# Interface edits in a minibinder against lungfish galectin-2-like protein

The target was galectin-2-like isoform X1 from *Protopterus annectens*.

Target sequence: MTLLLLLDKFEIVNIDIKPGTSLTFKGVPGSENRFAINLGKDSNNLALHFNPRFDENVVVCNSLHGGSWQSEQRERRMNFARSAVAKFSVHFRGDAFVVKMPDGSQIVFPNRHGYNSINYIAVRGGFKLTSFKFE

Starting binder: SSEKLREIAEALEEFLARRGMKSRAEVKGEHSILVEIEGKNATAIATVIVIDGELSVAVERIDPKNIRAAQEMMDLQFEVEEVAYKVLKR

In silico complex, binder last:
Amino acid sequence: MTLLLLLDKFEIVNIDIKPGTSLTFKGVPGSENRFAINLGKDSNNLALHFNPRFDENVVVCNSLHGGSWQSEQRERRMNFARSAVAKFSVHFRGDAFVVKMPDGSQIVFPNRHGYNSINYIAVRGGFKLTSFKFE
Amino acid sequence: SSEKLREIAEALEEFLARRGMKSRAEVKGEHSILVEIEGKNATAIATVIVIDGELSVAVERIDPKNIRAAQEMMDLQFEVEEVAYKVLKR
Repeated sequence: MTLLLLLDKFEIVNIDIKPGTSLTFKGVPGSENRFAINLGKDSNNLALHFNPRFDENVVVCNSLHGGSWQSEQRERRMNFARSAVAKFSVHFRGDAFVVKMPDGSQIVFPNRHGYNSINYIAVRGGFKLTSFKFE
Repeated sequence: SSEKLREIAEALEEFLARRGMKSRAEVKGEHSILVEIEGKNATAIATVIVIDGELSVAVERIDPKNIRAAQEMMDLQFEVEEVAYKVLKR
């Protein structure tokens, strides 16, 4: 276990994010095969699990309900590179999450459970977050 | 070294107190300091890591009363880095 795993616990709890808010992330993927951005009610109830996978060359989006993963949405538009600065954003539109990828392309993922707010944000998998903004 | 880490931890607690925040900075092992921060509108946990003369600071957990407080805690990371870096280099 490397020292970078100590940084793999970033989370914001008890926040109240309404539709219309964008979350902008800037940072660098680490040496791990995958990282994730998790948005939801808590760690067991995620409206969006945004999961770039270097080992599969794919971005996977999913939701987590009551601790159980649901159906994956797979995107072949992998615009992240190891050890390269990446800037991307997640817009909470209400009916969906719109992810603006580093190259400006978009992934749209439905708000499957109709959450009216996002109360939990986490970064996992060795992504070294260097800037984070609510917009 | 542990002595340098304790010096950094003390400086961080003094800095945060001047900002009106309660804190506890505790050296963990040979390379890190766990910093618990209680501000007026948020609490946070951060880790300061020093390996081979290199310093990094990460905010691990924020429990804010509102979005502005969350943003302020994220921004505080840079000030904590500056304080820790100055102590590391003296």

All structures and binding outcomes here were computed, and none came from an assay.

## Design 1: Leu49, Phe62, Val64

The binder received leucine in place of Ile49, phenylalanine in place of Ile62 and valine in place of Pro64. Ile49 had touched target Leu3. In the binder's fourth strand, Ile62 had contacted target Ile12 and made backbone hydrogen bonds with Glu11 and Val13, while Pro64 lay against target Ile12 and Ile15.

When these edits entered the reference, initially the starting binder, predicted binding declined sharply. Phe62 reached target Phe10, but the binder shifted, Leu49 lost contact and binder Arg61 lost its salt bridge to target Glu11. The new shapes may have disturbed the strand pairing.

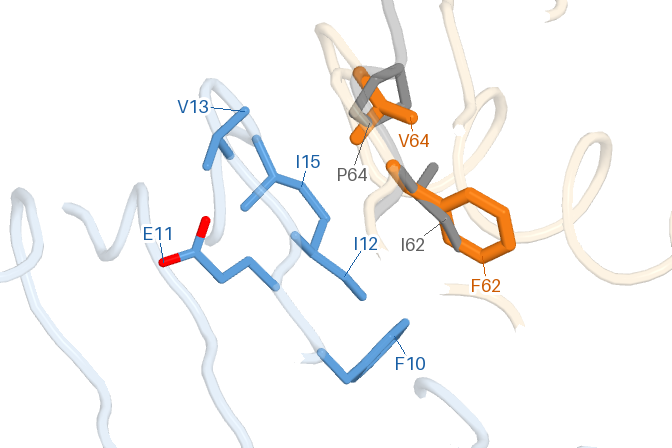
Phe62 and Val64 near target Phe10 to Val13 and Ile15, with old side chains gray, new ones orange and target residues blue. Each close-up shows one of several predicted models, with close polar atoms joined by dashes; the text follows the consensus of the predictions, so the two can differ.

## Design 2: Leu61, Met70, His78

Leucine went in place of Arg61, methionine in place of Ala70 and histidine in place of Phe78. Arg61 had touched target Glu11 and Val13. On the binder's second helix, Ala70 had met target Phe134, and Phe78 had grazed Thr130.

With these edits included, the binder was expected to fall far below the reference. No reliable binding arrangement emerged to explain why.

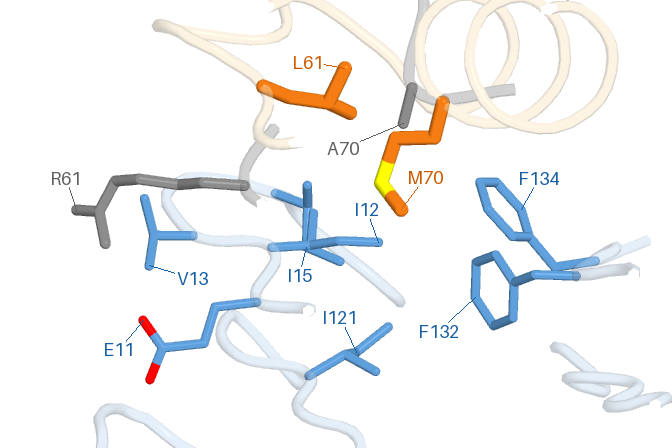
Met70 and Leu61 with target residues including Glu11, Val13 and Phe134.

## Design 3: Asn58, Ile71

This design had asparagine in place of Ala58, which had touched target Leu7, and isoleucine in place of Gln71, which had hydrogen-bonded to the backbone of target Phe132 and Phe134.

Predicted affinity decreased relative to the reference. Ile71 only rested against Phe134, Asn58 made glancing contacts, and the shifted binder lost its Asp75 salt bridge to target Lys133. Removing glutamine's hydrogen-bonding amide plausibly contributed.

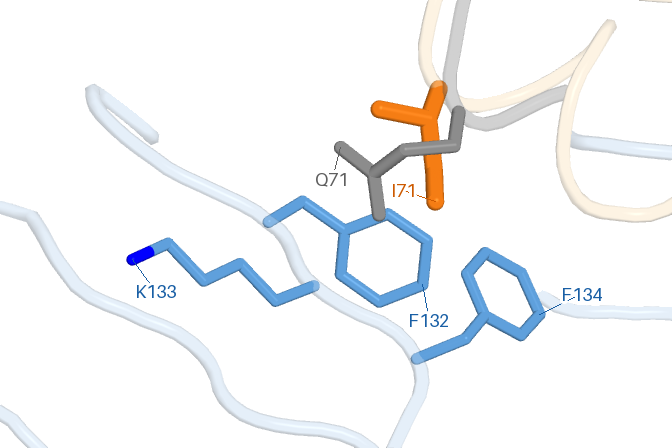
Ile71 beside target Phe132, Lys133 and Phe134.

## Design 4: Asp60, Tyr62

Aspartate went in place of Glu60, whose backbone had paired with target Glu11, and tyrosine in place of Ile62, which had contacted target Ile12.

When both were introduced, modelled binding fell steeply. Tyr62 added target Phe10, but Asp60 lost its backbone bond. Aspartate suits strands poorly and may have loosened the pairing.

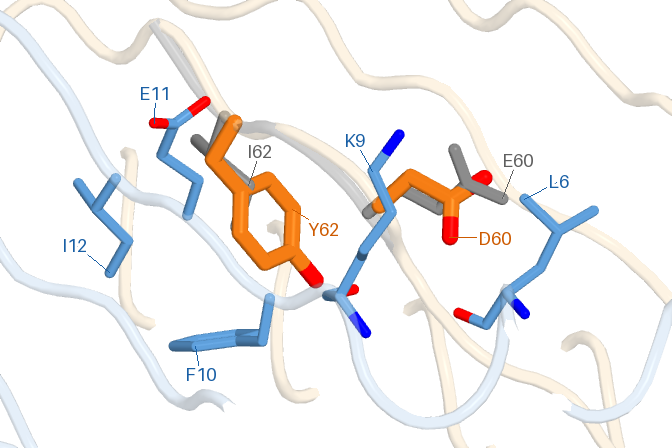
Tyr62 and Asp60 near target Leu6 and Lys9 to Ile12.

## Design 5: Ala47, Gln60

Alanine went in place of Thr47, a third-strand residue without stable target contacts, and glutamine in place of Glu60, the backbone partner of target Glu11.

With this pair, the binder was predicted to outbind the reference, and it became the new reference. Gln60 kept the pairing, touched target Lys9 and hydrogen-bonded to the target's Leu6 backbone, while Ala47 brushed Leu6. An amide can donate a hydrogen bond where a carboxylate cannot, which may have helped.

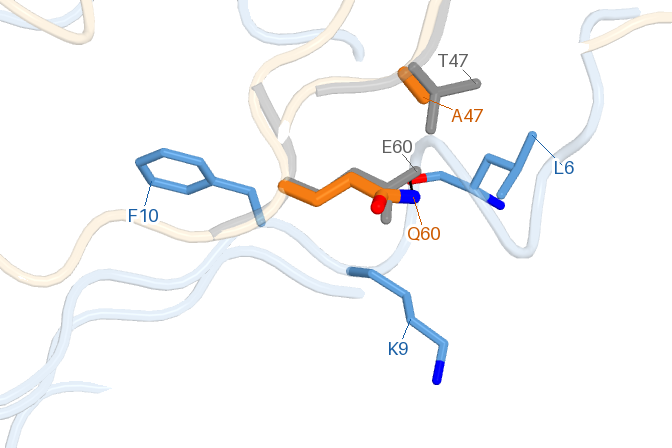
Gln60 and Ala47 near target Leu6, Lys9 and Phe10.

## Design 6: Val51, Ala57, Phe74

The edits were valine in place of Ile51, alanine in place of Val57 and phenylalanine in place of Met74. Ile51 had touched target Leu3, Val57 nothing consistently, and helical Met74 target Phe10 and Phe132.

Predicted affinity increased, and all three edits were carried forward in the reference. Phe74 additionally reached target Leu129 and Ser131, binder Ile62 gained target Phe10, and binder Ala70 gained target Ile12. Val51 and Ala57 made little or no contact. The ring probably filled this hydrophobic patch better, although its effect was not isolated.

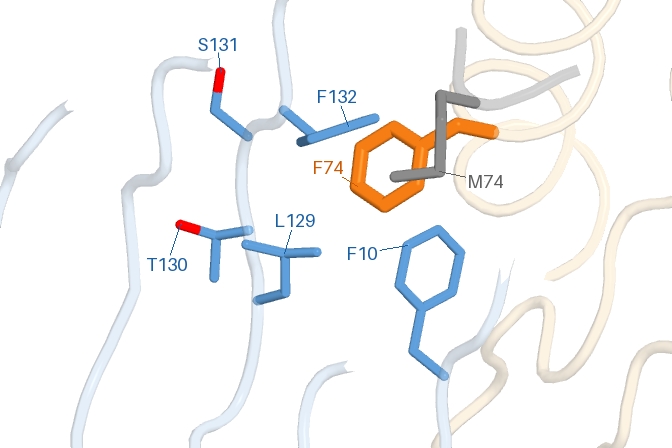
Phe74 among target Phe10 and Leu129 to Phe132.

## Design 7: Pro57, Tyr64

Proline went in place of Ala57, which lacked lasting contacts, and tyrosine in place of Pro64, which had rested on target Ile12 and Ile15.

When these entered the reference, predicted binding dropped heavily, and the complex could not be modelled reliably. Proline may have disrupted the strand, or tyrosine crowded the site.

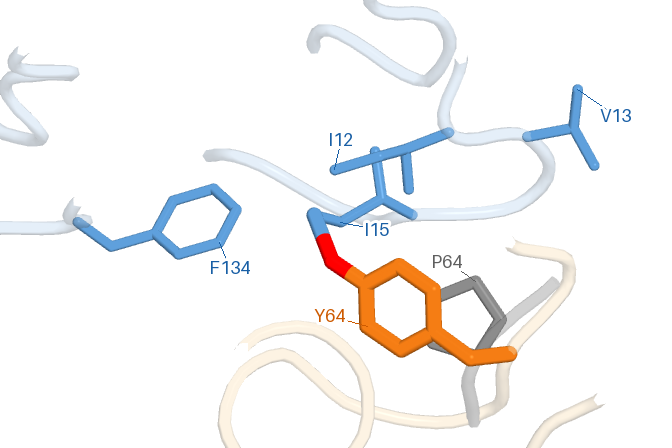
Tyr64 with target Ile12, Val13, Ile15 and Phe134.

## Design 8: Asp60, Lys62

Aspartate went in place of Gln60, paired with target Glu11, and lysine in place of Ile62, seated against target Phe10 and Ile12.

Carrying both, the binder was expected to underperform the reference badly. Its placement was uncertain, but burying a charge among hydrophobic residues would likely be costly.

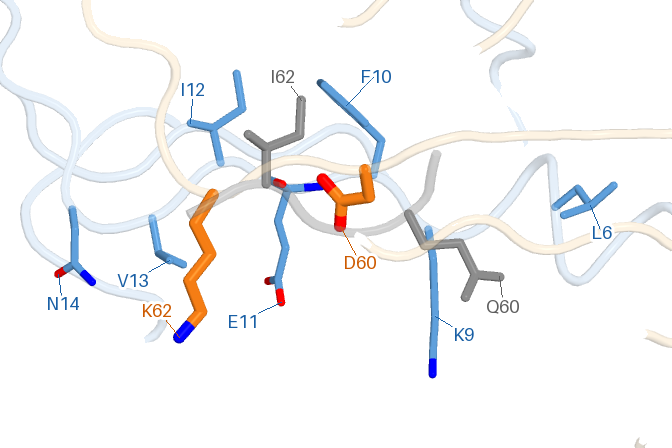
Asp60 and Lys62, laid onto the reference's pose, near target Leu6 and Lys9 to Asn14.

## Design 9: Leu58, Leu61

Leucine went in place of both Ala58, now without stable contacts, and Arg61, the salt-bridge partner of target Glu11.

Computed affinity decreased greatly. Leu58 met target Asp8 and Lys9, while Leu61 took on the contacts formerly made by binder Ile62. The strand appeared to slip by one residue, perhaps to bury Leu61 against target Phe10 and Ile12.

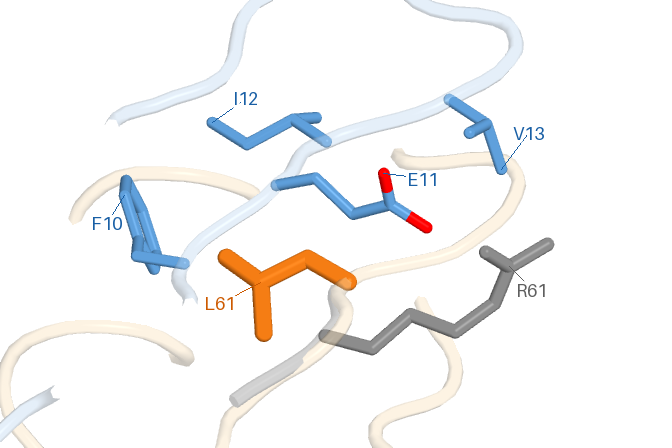
Leu61 beside target Phe10 to Val13.

## Design 10: Tyr62, Gln74

Tyrosine went in place of Ile62 and glutamine in place of Phe74. Both old residues had touched target Phe10.

When these were introduced, predicted binding declined markedly. Gln74 hydrogen-bonded to the backbone of target Thr130 and Phe132, but neither new side chain packed against Phe10. Polar bonds apparently did not replace hydrophobic burial.

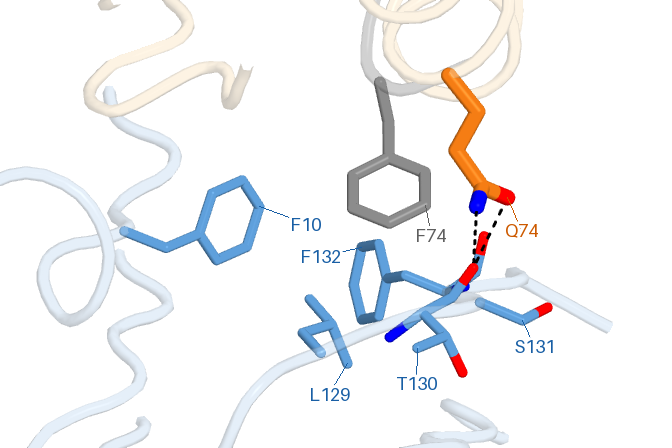
Gln74 near target Phe10 and Leu129 to Phe132.

## Design 11: Phe60, Leu61, Gly70

The edits were phenylalanine in place of Gln60, leucine in place of Arg61 and glycine in place of Ala70. The first two positions had contacted target Glu11, and Ala70 target Ile12 and Phe134.

With all three, the binder was predicted to trail the reference widely. No dependable complex emerged, leaving the cause unresolved, though glycine tends to destabilize helices.

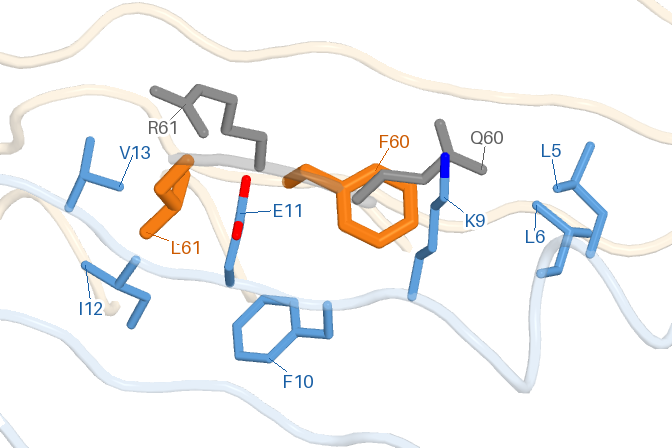
Phe60 and Leu61, laid onto the reference's pose, near target Leu5, Leu6 and Lys9 to Val13.

## Design 12: Ala32, Lys61, Phe71

Alanine went in place of Ser32, lysine in place of Arg61 and phenylalanine in place of Gln71. Second-strand Ser32 had no regular contact, Arg61 had bridged to target Glu11, and Gln71 had bonded to target Phe132's backbone.

Modelled affinity decreased. Ala32 skimmed target Leu3 and Leu6, and Lys61 formed no salt bridge. Phe71 covered target Phe132 to Phe134 without a hydrogen bond, again suggesting that the amide mattered.

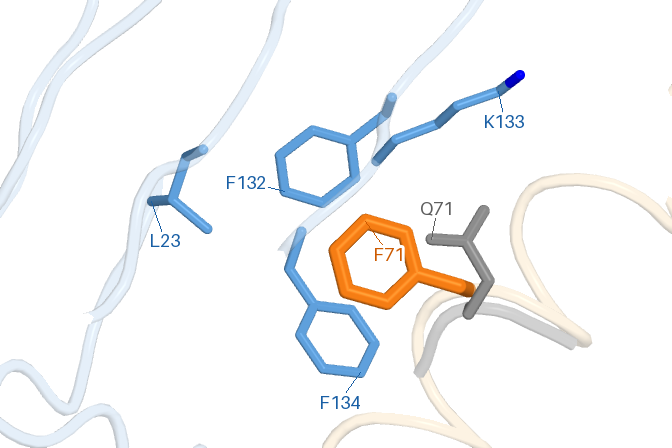
Phe71 with target Leu23 and Phe132 to Phe134.

## Design 13: Val49, Lys58, Leu63

Valine went in place of Ile49, lysine in place of Ala58 and leucine in place of Asp63. Ile49 had touched target Leu3 and Leu6, Ala58 nothing steadily, and Asp63 had hydrogen-bonded to target Asn14.

When these were introduced, predicted binding declined. Val49 and Lys58 both reached target Leu7, but Leu63 could not keep the Asn14 bond, which may have outweighed those gains.

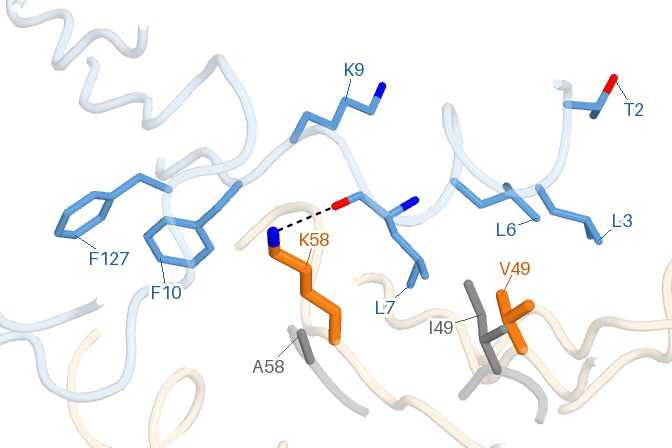
Val49 and Lys58 near target residues including Leu3, Leu6 and Leu7.

## Design 14: Gln56, Tyr61, Val67

Glutamine went in place of Ser56, tyrosine in place of Arg61 and valine in place of Ile67. Ser56 had grazed target Leu3, Arg61 had covered target Glu11 and Val13, and helical Ile67 had met target Ile15, Ile17 and Phe134.

With these included, the binder was expected to track the reference closely, and the reference was retained. Gln56 reached target Leu7, Val67 lost Ile17, and Tyr61 kept both neighbours without a salt bridge. That bridge therefore seemed dispensable here.

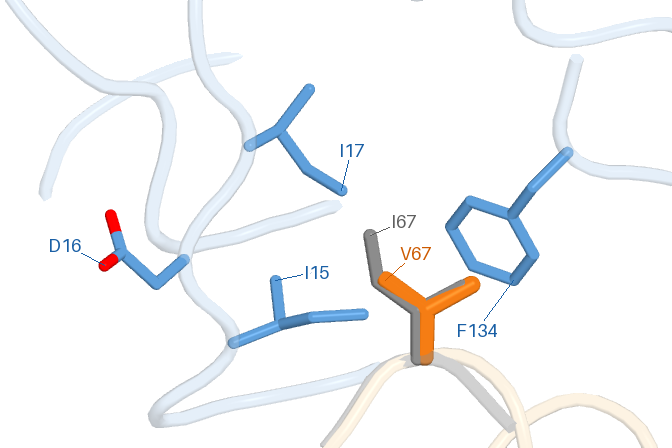
Val67 near target Ile15 to Ile17 and Phe134.

## Design 15: Asn56, Tyr74

Asparagine went in place of Ser56, near target Leu3, and tyrosine in place of Phe74, which had occupied the target's Phe10 and Phe132 patch.

Predicted affinity roughly matched the reference, which stayed unchanged. Asn56 touched target Leu7. Tyr74 preserved the ring's contacts and bonded to target Ser131's backbone, suggesting that the ring mattered more than the hydroxyl.

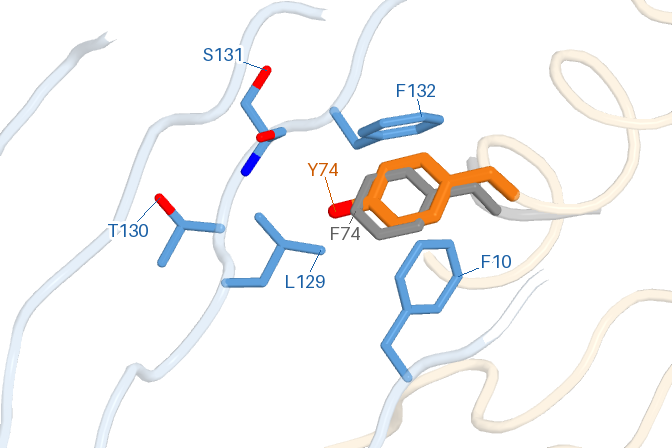
Tyr74 among target Phe10 and Leu129 to Phe132.

## Design 16: Ile47, Glu60, Thr74

Isoleucine went in place of Ala47, glutamate in place of Gln60 and threonine in place of Phe74. Ala47 had no persistent contact, Gln60 had paired with target Glu11, and Phe74 had touched target Phe10, Leu129, Ser131 and Phe132.

When these were introduced, predicted binding fell substantially, despite new salt bridges to target Lys128 and Lys133. Ile47 brushed target Leu7 and Glu60 stayed paired. Thr74 lost Leu129 and Ser131, probably underfilling the patch.

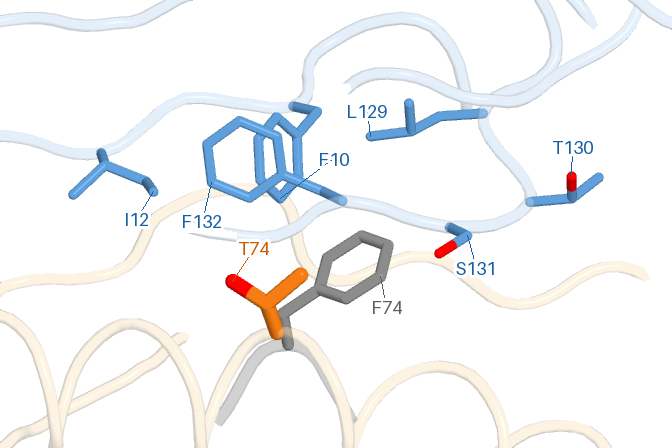
Thr74 near target Phe10, Ile12 and Leu129 to Phe132.

## What the target favors

Design 6 was the best overall, with a confidently modelled interface and predicted binding far above the start. It carried Ala47, Val51, Ala57, Gln60 and Phe74.

Final binder: SSEKLREIAEALEEFLARRGMKSRAEVKGEHSILVEIEGKNATAIAAVIVVDGELSAAVQRIDPKNIRAAQEMFDLQFEVEEVAYKVLKR

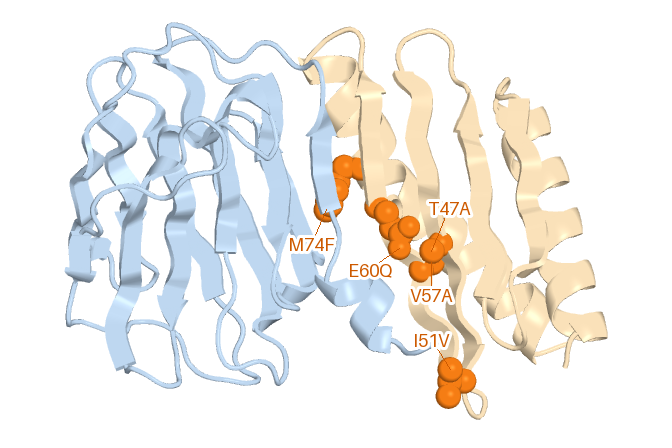
The final complex, with the target pale blue, the binder pale orange and changed side chains as orange spheres.

Because edits came in groups, individual preferences remained inferences. The predictions favored a binder strand paired with target Glu11 and Val13, carrying neutral glutamine at 60, arginine or tyrosine at 61, isoleucine at 62, a hydrogen-bonding aspartate at 63 and proline at 64. Binder Ile49 covered target Leu3 and Leu6. On the helix, they favored a branched hydrophobic residue at 67, small alanine at 70, glutamine at 71 to bond with the target backbone, and an aromatic ring at 74 against target Phe10 and Phe132.

The predictions argued against aspartate at binder position 60, leucine at 61, aromatic or charged residues at 62, hydrophobic replacements at 71 and non-aromatic polar residues at 74.